# Refining a three-helix minibinder against a DUF892 family protein

## The starting design and how it sits

The target is a DUF892 family protein from Alphaproteobacteria; the chain used may be one domain of it.

Target sequence: MSTGTSDLSALLSTCLEDLYAGRCLAAEALPPIGASVGKQLSDAVNAIAQAYRDQARDIGSLEDIVDPADNLWMAGIMRDARRDTETINAGALRDIAIIGAVRKALVADEVSLEAAVAIAQRLERHRVHDALKAMQSYARTTDDQFRDLLYAMTTGTA

The binder is an 80-residue minibinder with three helices.

Starting design: MGVDVLAAALGLQDESFKKLLKEFYEANREFVEVVGDEEKAKEINRAAVVATYNADDPEEKHEKVEEYKEILEKGVKENQ

The predicted pose of the binder on its target:
Amino acid sequence: MSTGTSDLSALLSTCLEDLYAGRCLAAEALPPIGASVGKQLSDAVNAIAQAYRDQARDIGSLEDIVDPADNLWMAGIMRDARRDTETINAGALRDIAIIGAVRKALVADEVSLEAAVAIAQRLERHRVHDALKAMQSYARTTDDQFRDLLYAMTTGTA
Amino acid sequence: MGVDVLAAALGLQDESFKKLLKEFYEANREFVEVVGDEEKAKEINRAAVVATYNADDPEEKHEKVEEYKEILEKGVKENQ
Repeated sequence: MSTGTSDLSALLSTCLEDLYAGRCLAAEALPPIGASVGKQLSDAVNAIAQAYRDQARDIGSLEDIVDPADNLWMAGIMRDARRDTETINAGALRDIAIIGAVRKALVADEVSLEAAVAIAQRLERHRVHDALKAMQSYARTTDDQFRDLLYAMTTGTA
Repeated sequence: MGVDVLAAALGLQDESFKKLLKEFYEANREFVEVVGDEEKAKEINRAAVVATYNADDPEEKHEKVEEYKEILEKGVKENQ
């Protein structure tokens, strides 16, 4: 049997498995990372972790996840973030590093979701398309918010 | 639009403040639609986030968001 992906439906399933795995991984990894940063950032990181749990549940309601893929990008991003919490002293510098890690996750989401949204639309999988579009909007909006927070933390007010 | 993450990051999560943040984003969207200057809308949004993040208490945070919302609304009026 060929084990390669050979049509759009199979590719969409692969995308959903990868997105599901990434959401589960990030939802588990983010709370301890958030516990190591300033209070306001910690609360924001925990809200993102909850959103990832909700998104994983949504994906699972749209597709049976039989053999979830490893999400190597999310694993690497979370591993680097964890290393930063261990090597950068608590304070503003650690907070800046963790904002960057979260932004990397959200940008990776935007890229992955763009492809999955397009495939779902082509396949006329309307409920899948609408759910993924909402996740894409969340990632874009949240990344924009974190960009502004980074600016606030690094430039301050005059 | 979801404002839960931003409210948490700004240090004020009550429903009144979240409602105000939603109104701010609605004003920002209208500014882009009517005025057509997306870059200016982003600058105002960033200024609002910076000012609110640095505000010391909940009342001041509300005042900053209201102030920048009013800037957006004024821009819409001037272009109608």

Every structure here is a computed model, and every reported effect rests on a structure prediction model's score for the interface, not on a measurement.

In the starting model, the binder's first and third helices supply most of the contacts. On helix 1, Val5 packs against the target's Ala47, Ile48 and Phe146, Leu6 against Gln145, and Ala8 against Asp43 and Ala44. Ala9 packs on Leu149, while its backbone hydrogen-bonds to Gln40. On helix 3, Asn45 hydrogen-bonds to the target's Asp148, Arg46 lies against Asp148 and Tyr151, Val49 against Asp148, and Val50 against Ala152. Tyr53 packs on Leu149, Ala152 and Met153. Helix 2 contributes Tyr25, hydrogen-bonded to Gln145, and in the leading loop Met1 packs on Thr141.

Each mutant below is compared with the reference, the best design so far. At the outset, that is the starting design.

## Alanine 8 to tryptophan, leucine 10 to threonine

The mutant pairing alanine 8 to tryptophan with leucine 10 to threonine ranks far lower, and the reference stays. In the reference, Ala8 fits against the target's Asp43 and Ala44, while Leu10 only grazes Gln40. The model finds no reliable placement for the mutant, so its new contacts cannot be read. Tryptophan's bulk in place of a small alanine may be the problem, though the pair is not separated.

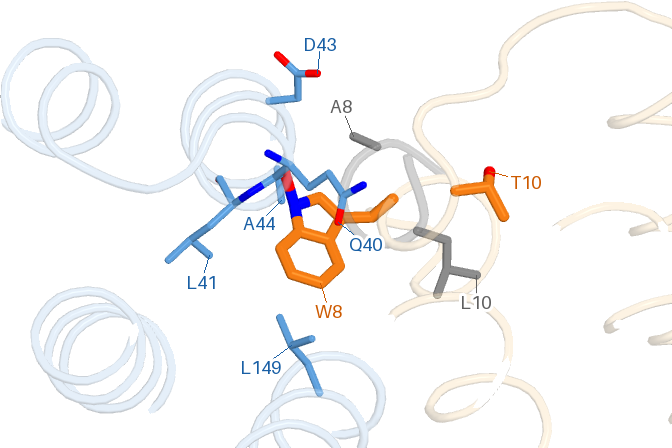
Alanine 8 to tryptophan and leucine 10 to threonine near the target's Gln40, Asp43, Ala44 and Leu149, with the old side chains gray, the new ones orange and the target's residues blue. Here and below, any dashes link polar atoms that lie close in one sampled model; only those that persist from model to model count as bonds in the text.

## Valine 5 to isoleucine

Valine 5 to isoleucine, made alone, is predicted to be severely damaging; the reference is unchanged. Val5 sits on helix 1 against the target's Ala47, Ile48 and Phe146. Isoleucine is just as nonpolar but slightly larger, so a likely reading is that this spot has little spare room. The mutant's own pose is too uncertain to show it directly.

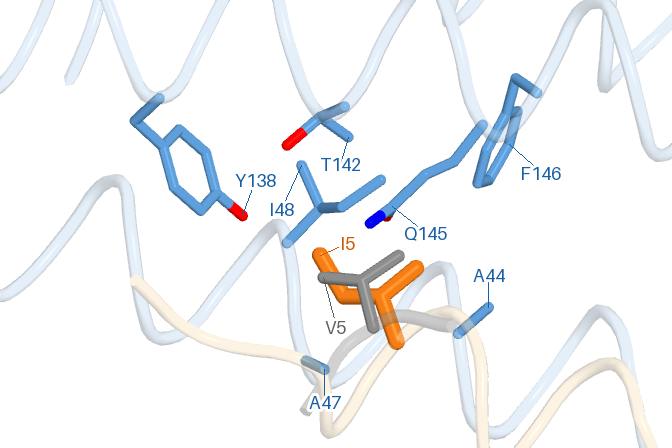
Valine 5 to isoleucine beside the target's Ala47, Ile48, Thr142 and Phe146.

## Valine 5 to isoleucine, leucine 10 to glutamate, arginine 46 to glutamine

With valine 5 to isoleucine, leucine 10 to glutamate and arginine 46 to glutamine together, the mutant is expected to have greatly reduced affinity, and the reference holds. Leu10 had little contact to lose, whereas Arg46 packed on the target's Asp148 and Tyr151. No trustworthy pose emerges. Isoleucine 5 alone already carries a large predicted penalty, so the other two substitutions cannot be judged here.

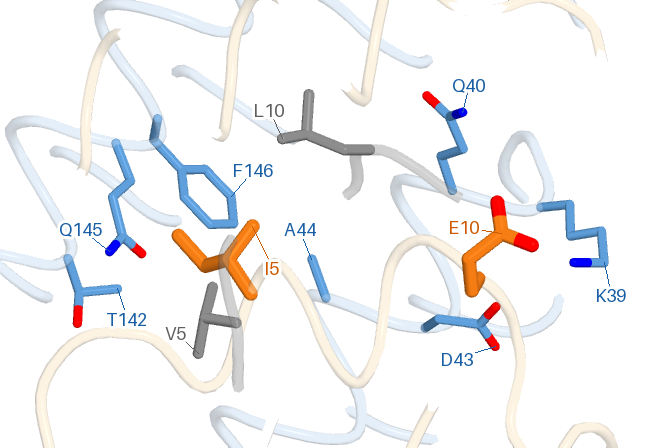
Valine 5 to isoleucine and leucine 10 to glutamate near the target's Gln40, Asp43, Ala44 and Phe146.

## Alanine 9 to histidine, arginine 46 to tyrosine, valine 49 to lysine

Combining alanine 9 to histidine, arginine 46 to tyrosine and valine 49 to lysine is predicted to weaken binding strongly. The reference remains. Ala9 packs on the target's Leu149; Arg46 and Val49 both lie against Asp148. The modelled complex is not settled enough to reveal replacement contacts. A polar histidine may suit the nonpolar Leu149 poorly, but the share of each substitution is unknown.

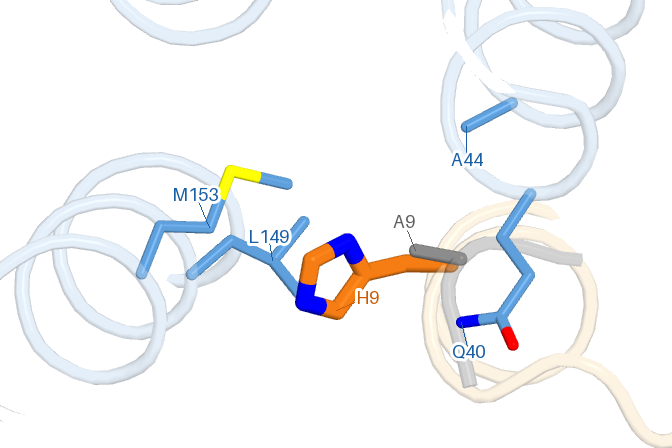
Alanine 9 to histidine near the target's Gln40, Ala44, Leu149 and Met153, with the variant laid onto the earlier design's pose.

## Leucine 6 to alanine

The single substitution leucine 6 to alanine ranks lower, so the reference is kept. Leu6, on helix 1, packs on the target's Gln145. Alanine is much shorter, and the loss of nonpolar surface probably accounts for the predicted drop. The mutant's placement is itself uncertain.

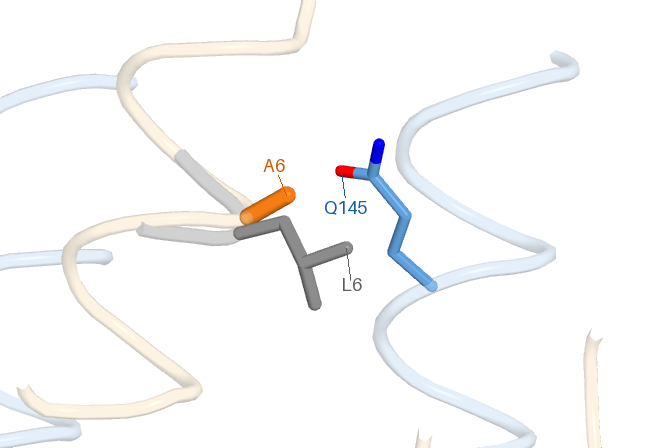
Leucine 6 to alanine beside the target's Gln145.

## Valine 5 to tyrosine, alanine 8 to arginine, valine 50 to leucine

The mutant with valine 5 to tyrosine, alanine 8 to arginine and valine 50 to leucine falls far below the reference, which carries on. Two of these positions are on helix 1, against the target's Ala44 to Ile48 stretch; Val50 is on helix 3, against Ala152. The prediction does not commit to a pose. Tyrosine 5 is much larger than valine, so crowding is plausible, but three changes arrive at once.

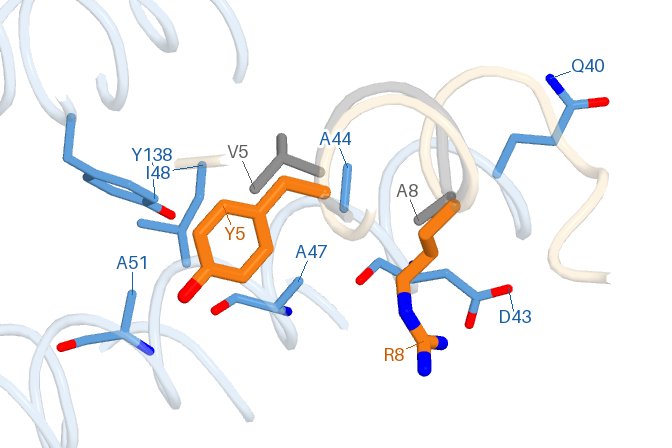
Valine 5 to tyrosine and alanine 8 to arginine near the target's Asp43, Ala44, Ala47 and Ile48, with the variant laid onto the earlier design's pose.

## Leucine 6 to isoleucine, tyrosine 25 to arginine, asparagine 45 to serine

Leucine 6 to isoleucine, tyrosine 25 to arginine and asparagine 45 to serine are together predicted to be highly damaging, and the reference is not replaced. Leu6 and Tyr25 both meet the target's Gln145, the first by packing and the second by a hydrogen bond, while Asn45 hydrogen-bonds to Asp148. With no dependable pose for the mutant, the contacts cannot say which substitution matters most.

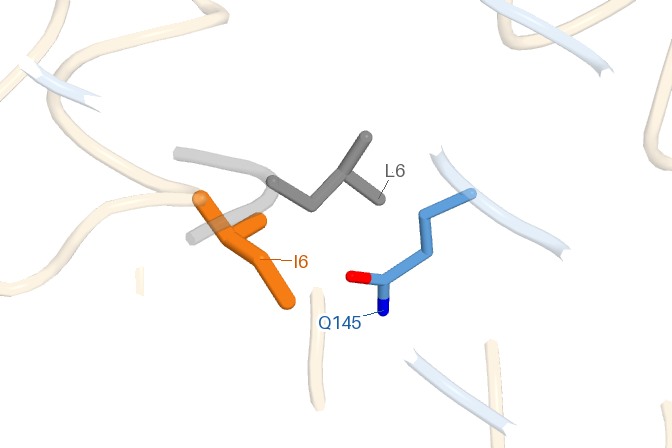
Leucine 6 to isoleucine beside the target's Gln145, with the variant laid onto the earlier design's pose.

## Leucine 6 to methionine, tyrosine 53 to phenylalanine

Leucine 6 to methionine with tyrosine 53 to phenylalanine gives a mutant expected to bind less tightly; the reference stands. Tyr53 packs on the target's Leu149, Ala152 and Met153, and phenylalanine would keep the aromatic ring while dropping the hydroxyl. Both changes are conservative, and the known contacts do not explain the loss.

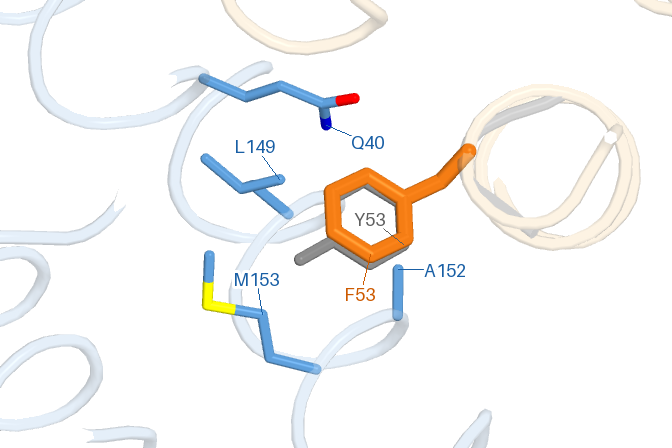
Tyrosine 53 to phenylalanine beside the target's Leu149, Ala152 and Met153.

## Asparagine 45 to serine, asparagine 54 to histidine

The mutant carrying asparagine 45 to serine and asparagine 54 to histidine ranks higher and becomes the reference. Ser45 retains the hydrogen bond to the target's Asp148. Asn54 had no steady contact, whereas His54 hydrogen-bonds to the backbone of Ala152 and packs on Gly156 and Ala158. Those added contacts are a likely source of the predicted gain, even though Tyr25 loses its hydrogen bond to Gln145.

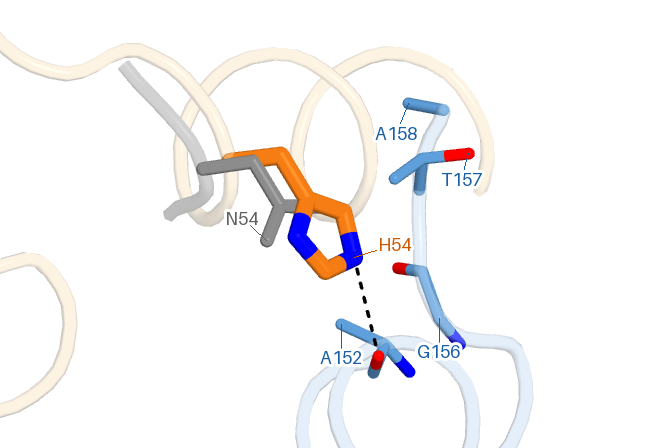
Asparagine 54 to histidine near the target's Ala152, Gly156, Thr157 and Ala158.

## Valine 32 to isoleucine, serine 45 to asparagine, histidine 54 to asparagine

Valine 32 to isoleucine, combined with a return to asparagine at both 45 and 54, is predicted to weaken binding. The reference keeps Ser45 and His54. Residue 32 touches nothing steadily before or after, and Asn45 still hydrogen-bonds to the target's Asp148. Asn54, however, gives up His54's contacts, which probably contributes. Tyr25 regains its bond to Gln145 and Arg46 forms a salt bridge with Asp148, yet neither offsets the predicted loss.

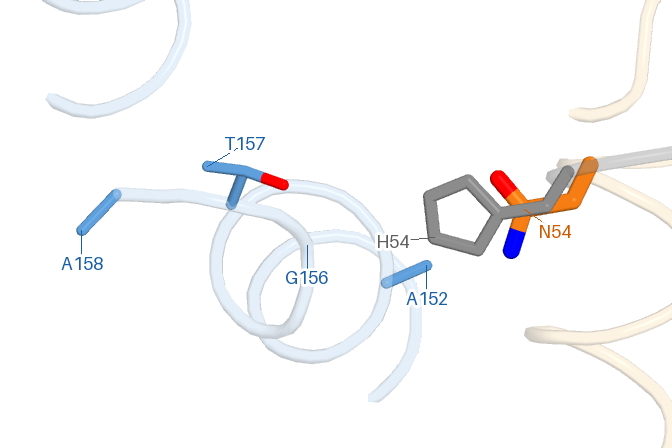
Histidine 54 to asparagine near the target's Ala152, Gly156, Thr157 and Ala158.

## Methionine 1 to leucine, valine 49 to leucine

Methionine 1 to leucine plus valine 49 to leucine is expected to reduce affinity sharply, leaving the reference in place. Leu1 has only a marginal contact with the target's Thr141, where Met1 packed. Leu49 still meets Asp148 but no longer Leu149. Elsewhere, Gly2's backbone bond to Gln145 and Ser45's bond to Asp148 disappear, while Arg46 gains a salt bridge with Asp148. The net loss of contacts fits the ranking, without singling out either substitution.

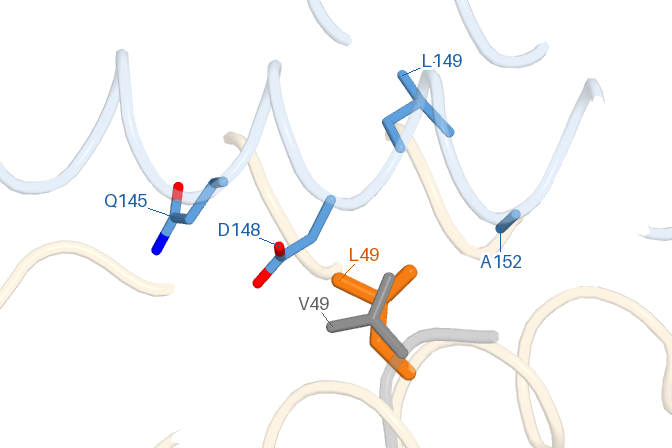
Valine 49 to leucine near the target's Gln145, Asp148, Leu149 and Ala152.

## Leucine 6 to valine, valine 50 to leucine

Leucine 6 to valine with valine 50 to leucine ranks far lower, and the reference persists. Leu6 packs on the target's Gln145 and Leu149; Val50 packs on Tyr151 and Ala152. Valine's shorter side chain may reach less well at position 6, but the mutant has no reliable pose and the two effects remain entangled.

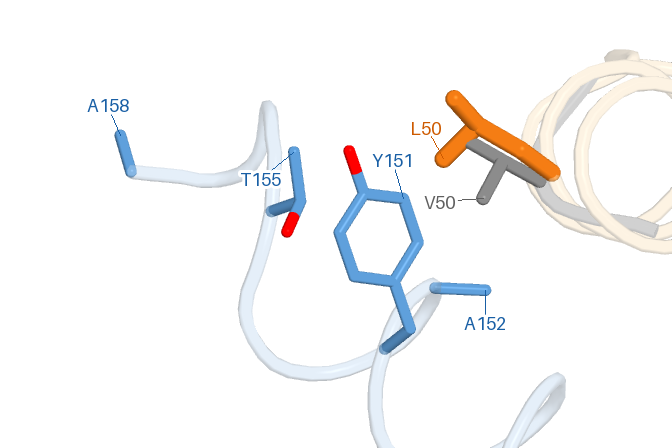
Valine 50 to leucine near the target's Tyr151, Ala152, Thr155 and Ala158.

## Alanine 8 to proline, alanine 9 to arginine, arginine 46 to glutamine

The triple mutant with alanine 8 to proline, alanine 9 to arginine and arginine 46 to glutamine is predicted to be strongly damaging. The reference does not change. Ala8 and Ala9 are neighbors on helix 1, facing the target's Asp43, Ala44 and Leu149. Proline tends to disrupt helices, which may help explain why no confident complex appears, though the other substitutions could also contribute.

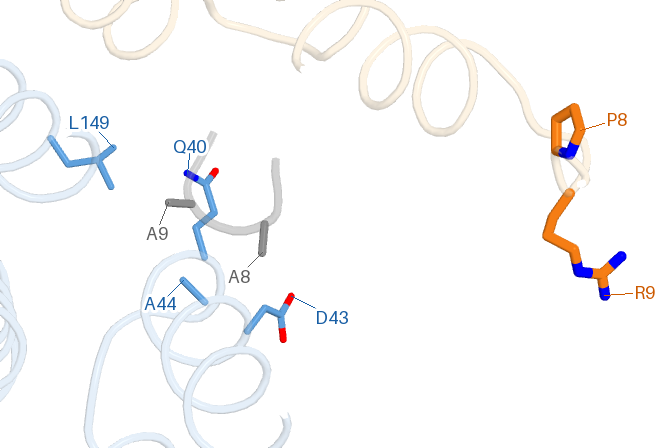
Alanine 8 to proline and alanine 9 to arginine near the target's Gln40, Asp43, Ala44 and Leu149, with the variant laid onto the earlier design's pose.

## Valine 5 to tyrosine, leucine 10 to glutamate, histidine 54 to phenylalanine

Taken together, valine 5 to tyrosine, leucine 10 to glutamate and histidine 54 to phenylalanine are expected to lower affinity greatly; the reference survives. Phenylalanine keeps an aromatic ring at 54 but cannot replace histidine's side-chain hydrogen bond to the target's Ala152 backbone. That may count against it, as may the larger residue at 5. The pose is unresolved, so no single cause can be assigned.

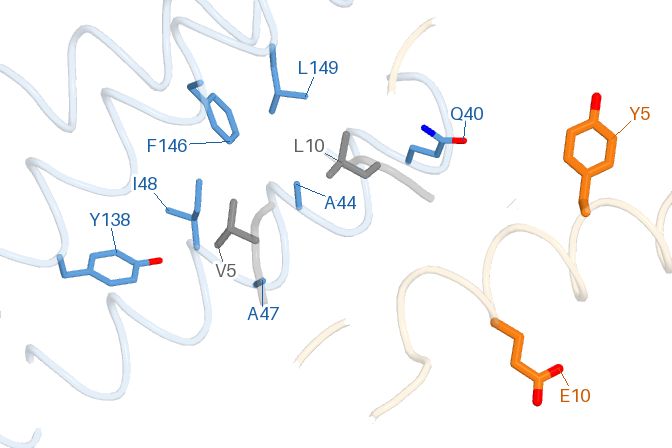
Valine 5 to tyrosine and leucine 10 to glutamate near the target's Gln40, Ala47, Ile48 and Phe146, with the variant laid onto the earlier design's pose.

## Alanine 9 to isoleucine

Alanine 9 to isoleucine, on its own, is predicted to be advantageous and gives a new reference. The backbone hydrogen bond to the target's Gln40 remains, and Ile9 packs on Gln145 and Phe146 as well as Leu149. Its larger nonpolar side chain probably helps. Tyr25 also regains its bond to Gln145 and Arg46 its salt bridge with Asp148, although Ser45 loses its bond there.

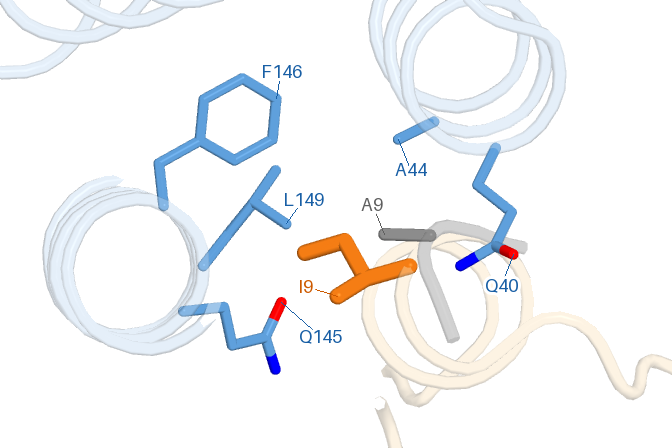
Alanine 9 to isoleucine near the target's Gln40, Gln145, Phe146 and Leu149.

## Valine 5 to alanine, isoleucine 9 to alanine, lysine 42 to arginine

Valine 5 to alanine, isoleucine 9 back to alanine and lysine 42 to arginine together rank higher, and this mutant takes over as the reference. Ala5 packs on the target's Ala44, Ile48 and Phe146. Ala9 retains Leu149 and the backbone bond to Gln40 but gives up the wider packing. Arg42 lies near Arg147, a like charge that offers no obvious benefit. Ser45 regains its bond to Asp148 as Arg46 loses its salt bridge. The smaller residue at 5 may relieve crowding, but the gain belongs to the set.

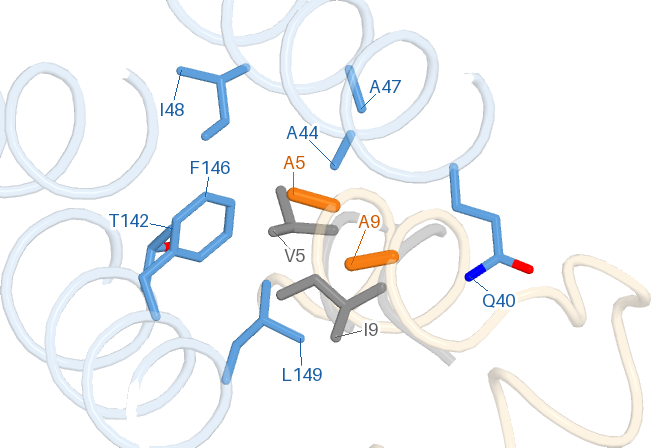
Valine 5 to alanine and isoleucine 9 to alanine near the target's Ala44, Ile48, Phe146 and Leu149.

## Glycine 2 to alanine, asparagine 28 to leucine, valine 50 to tryptophan

The mutant with glycine 2 to alanine, asparagine 28 to leucine and valine 50 to tryptophan is predicted to bind more strongly, and it becomes the reference. Ala2 preserves the backbone hydrogen bond to the target's Gln145, and residue 28 has no steady contact either way. Trp50 still packs on Tyr151 and Ala152 and adds a hydrogen bond to Thr155, a plausible contributor to the gain. Met1 loses its packing on Thr141.

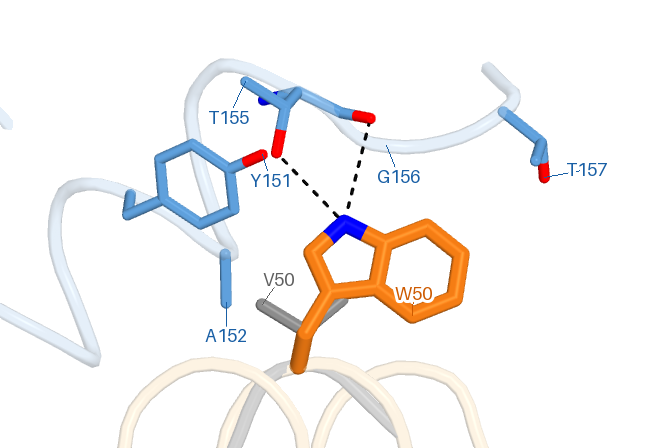
Valine 50 to tryptophan near the target's Tyr151, Ala152, Thr155 and Gly156.

## Alanine 8 to glutamate

Alanine 8 to glutamate, a single substitution, is expected to reduce affinity, so the reference stays. Ala8 packs on the target's Asp43 and Ala44; Glu8 packs on Gln40 instead, in a different overall pose. Placing a negative charge where the side chain had faced Asp43 is probably unfavorable, and the shift in pose may reflect that.

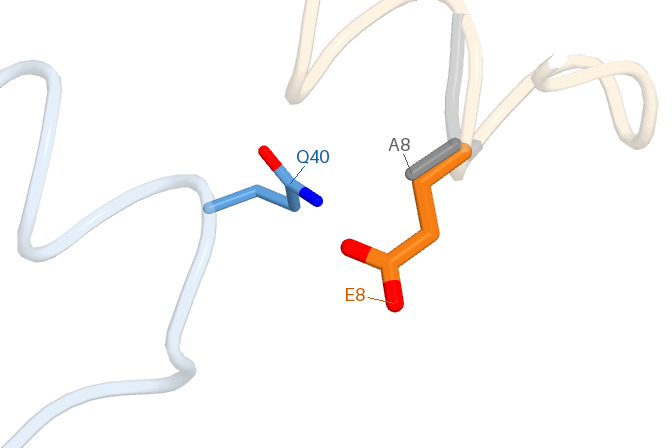
Alanine 8 to glutamate beside the target's Gln40, with the old binder laid onto the new pose.

## The final design

The best design overall is the mutant that introduced Ala2, Leu28 and Trp50, built on the earlier Ala5, Arg42, Ser45 and His54. It ranks far higher than the starting design, and its modelled interface is confident.

Final design: MAVDALAAALGLQDESFKKLLKEFYEALREFVEVVGDEEKAREISRAAVWATYHADDPEEKHEKVEEYKEILEKGVKENQ

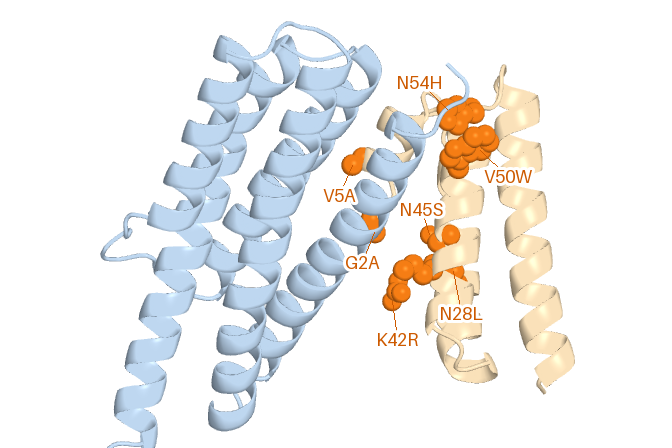
The whole final complex, with the target pale blue, the binder pale orange and the side chains that differ from the start shown as orange spheres.

## What this target wants from a binder

The predictions favor a compact, nonpolar helix 1. Position 5 appears to need a small side chain against the target's Ala44, Ile48 and Phe146: isoleucine alone is strongly disfavored, tyrosine appears only in losing sets, and alanine belongs to a winning one. Leucine is the best choice tried at 6, where alanine alone ranks lower. Alanine is favored at 8, beside Asp43 and Ala44; glutamate alone lowers the ranking, and the sets with tryptophan, arginine or proline do worse still. Position 9 accepts alanine or isoleucine near Leu149, while histidine and arginine appear only in losing combinations.

On helix 3, a small polar residue at 45 can hydrogen-bond to Asp148, and both serine and asparagine do so. The predictions favor histidine at 54, for its bond to the Ala152 backbone and its packing on Gly156, and tryptophan at 50, for its contacts with Tyr151, Ala152 and Thr155. Both came in with other substitutions, so their individual value is likely rather than proven. Keeping Arg46, Val49 and Tyr53 is the cautious choice, since every set that changes them ranks lower, though none was tested alone.

What to avoid, on these predictions, is extra bulk at 5, charge or bulk at 8, and trimming at 6.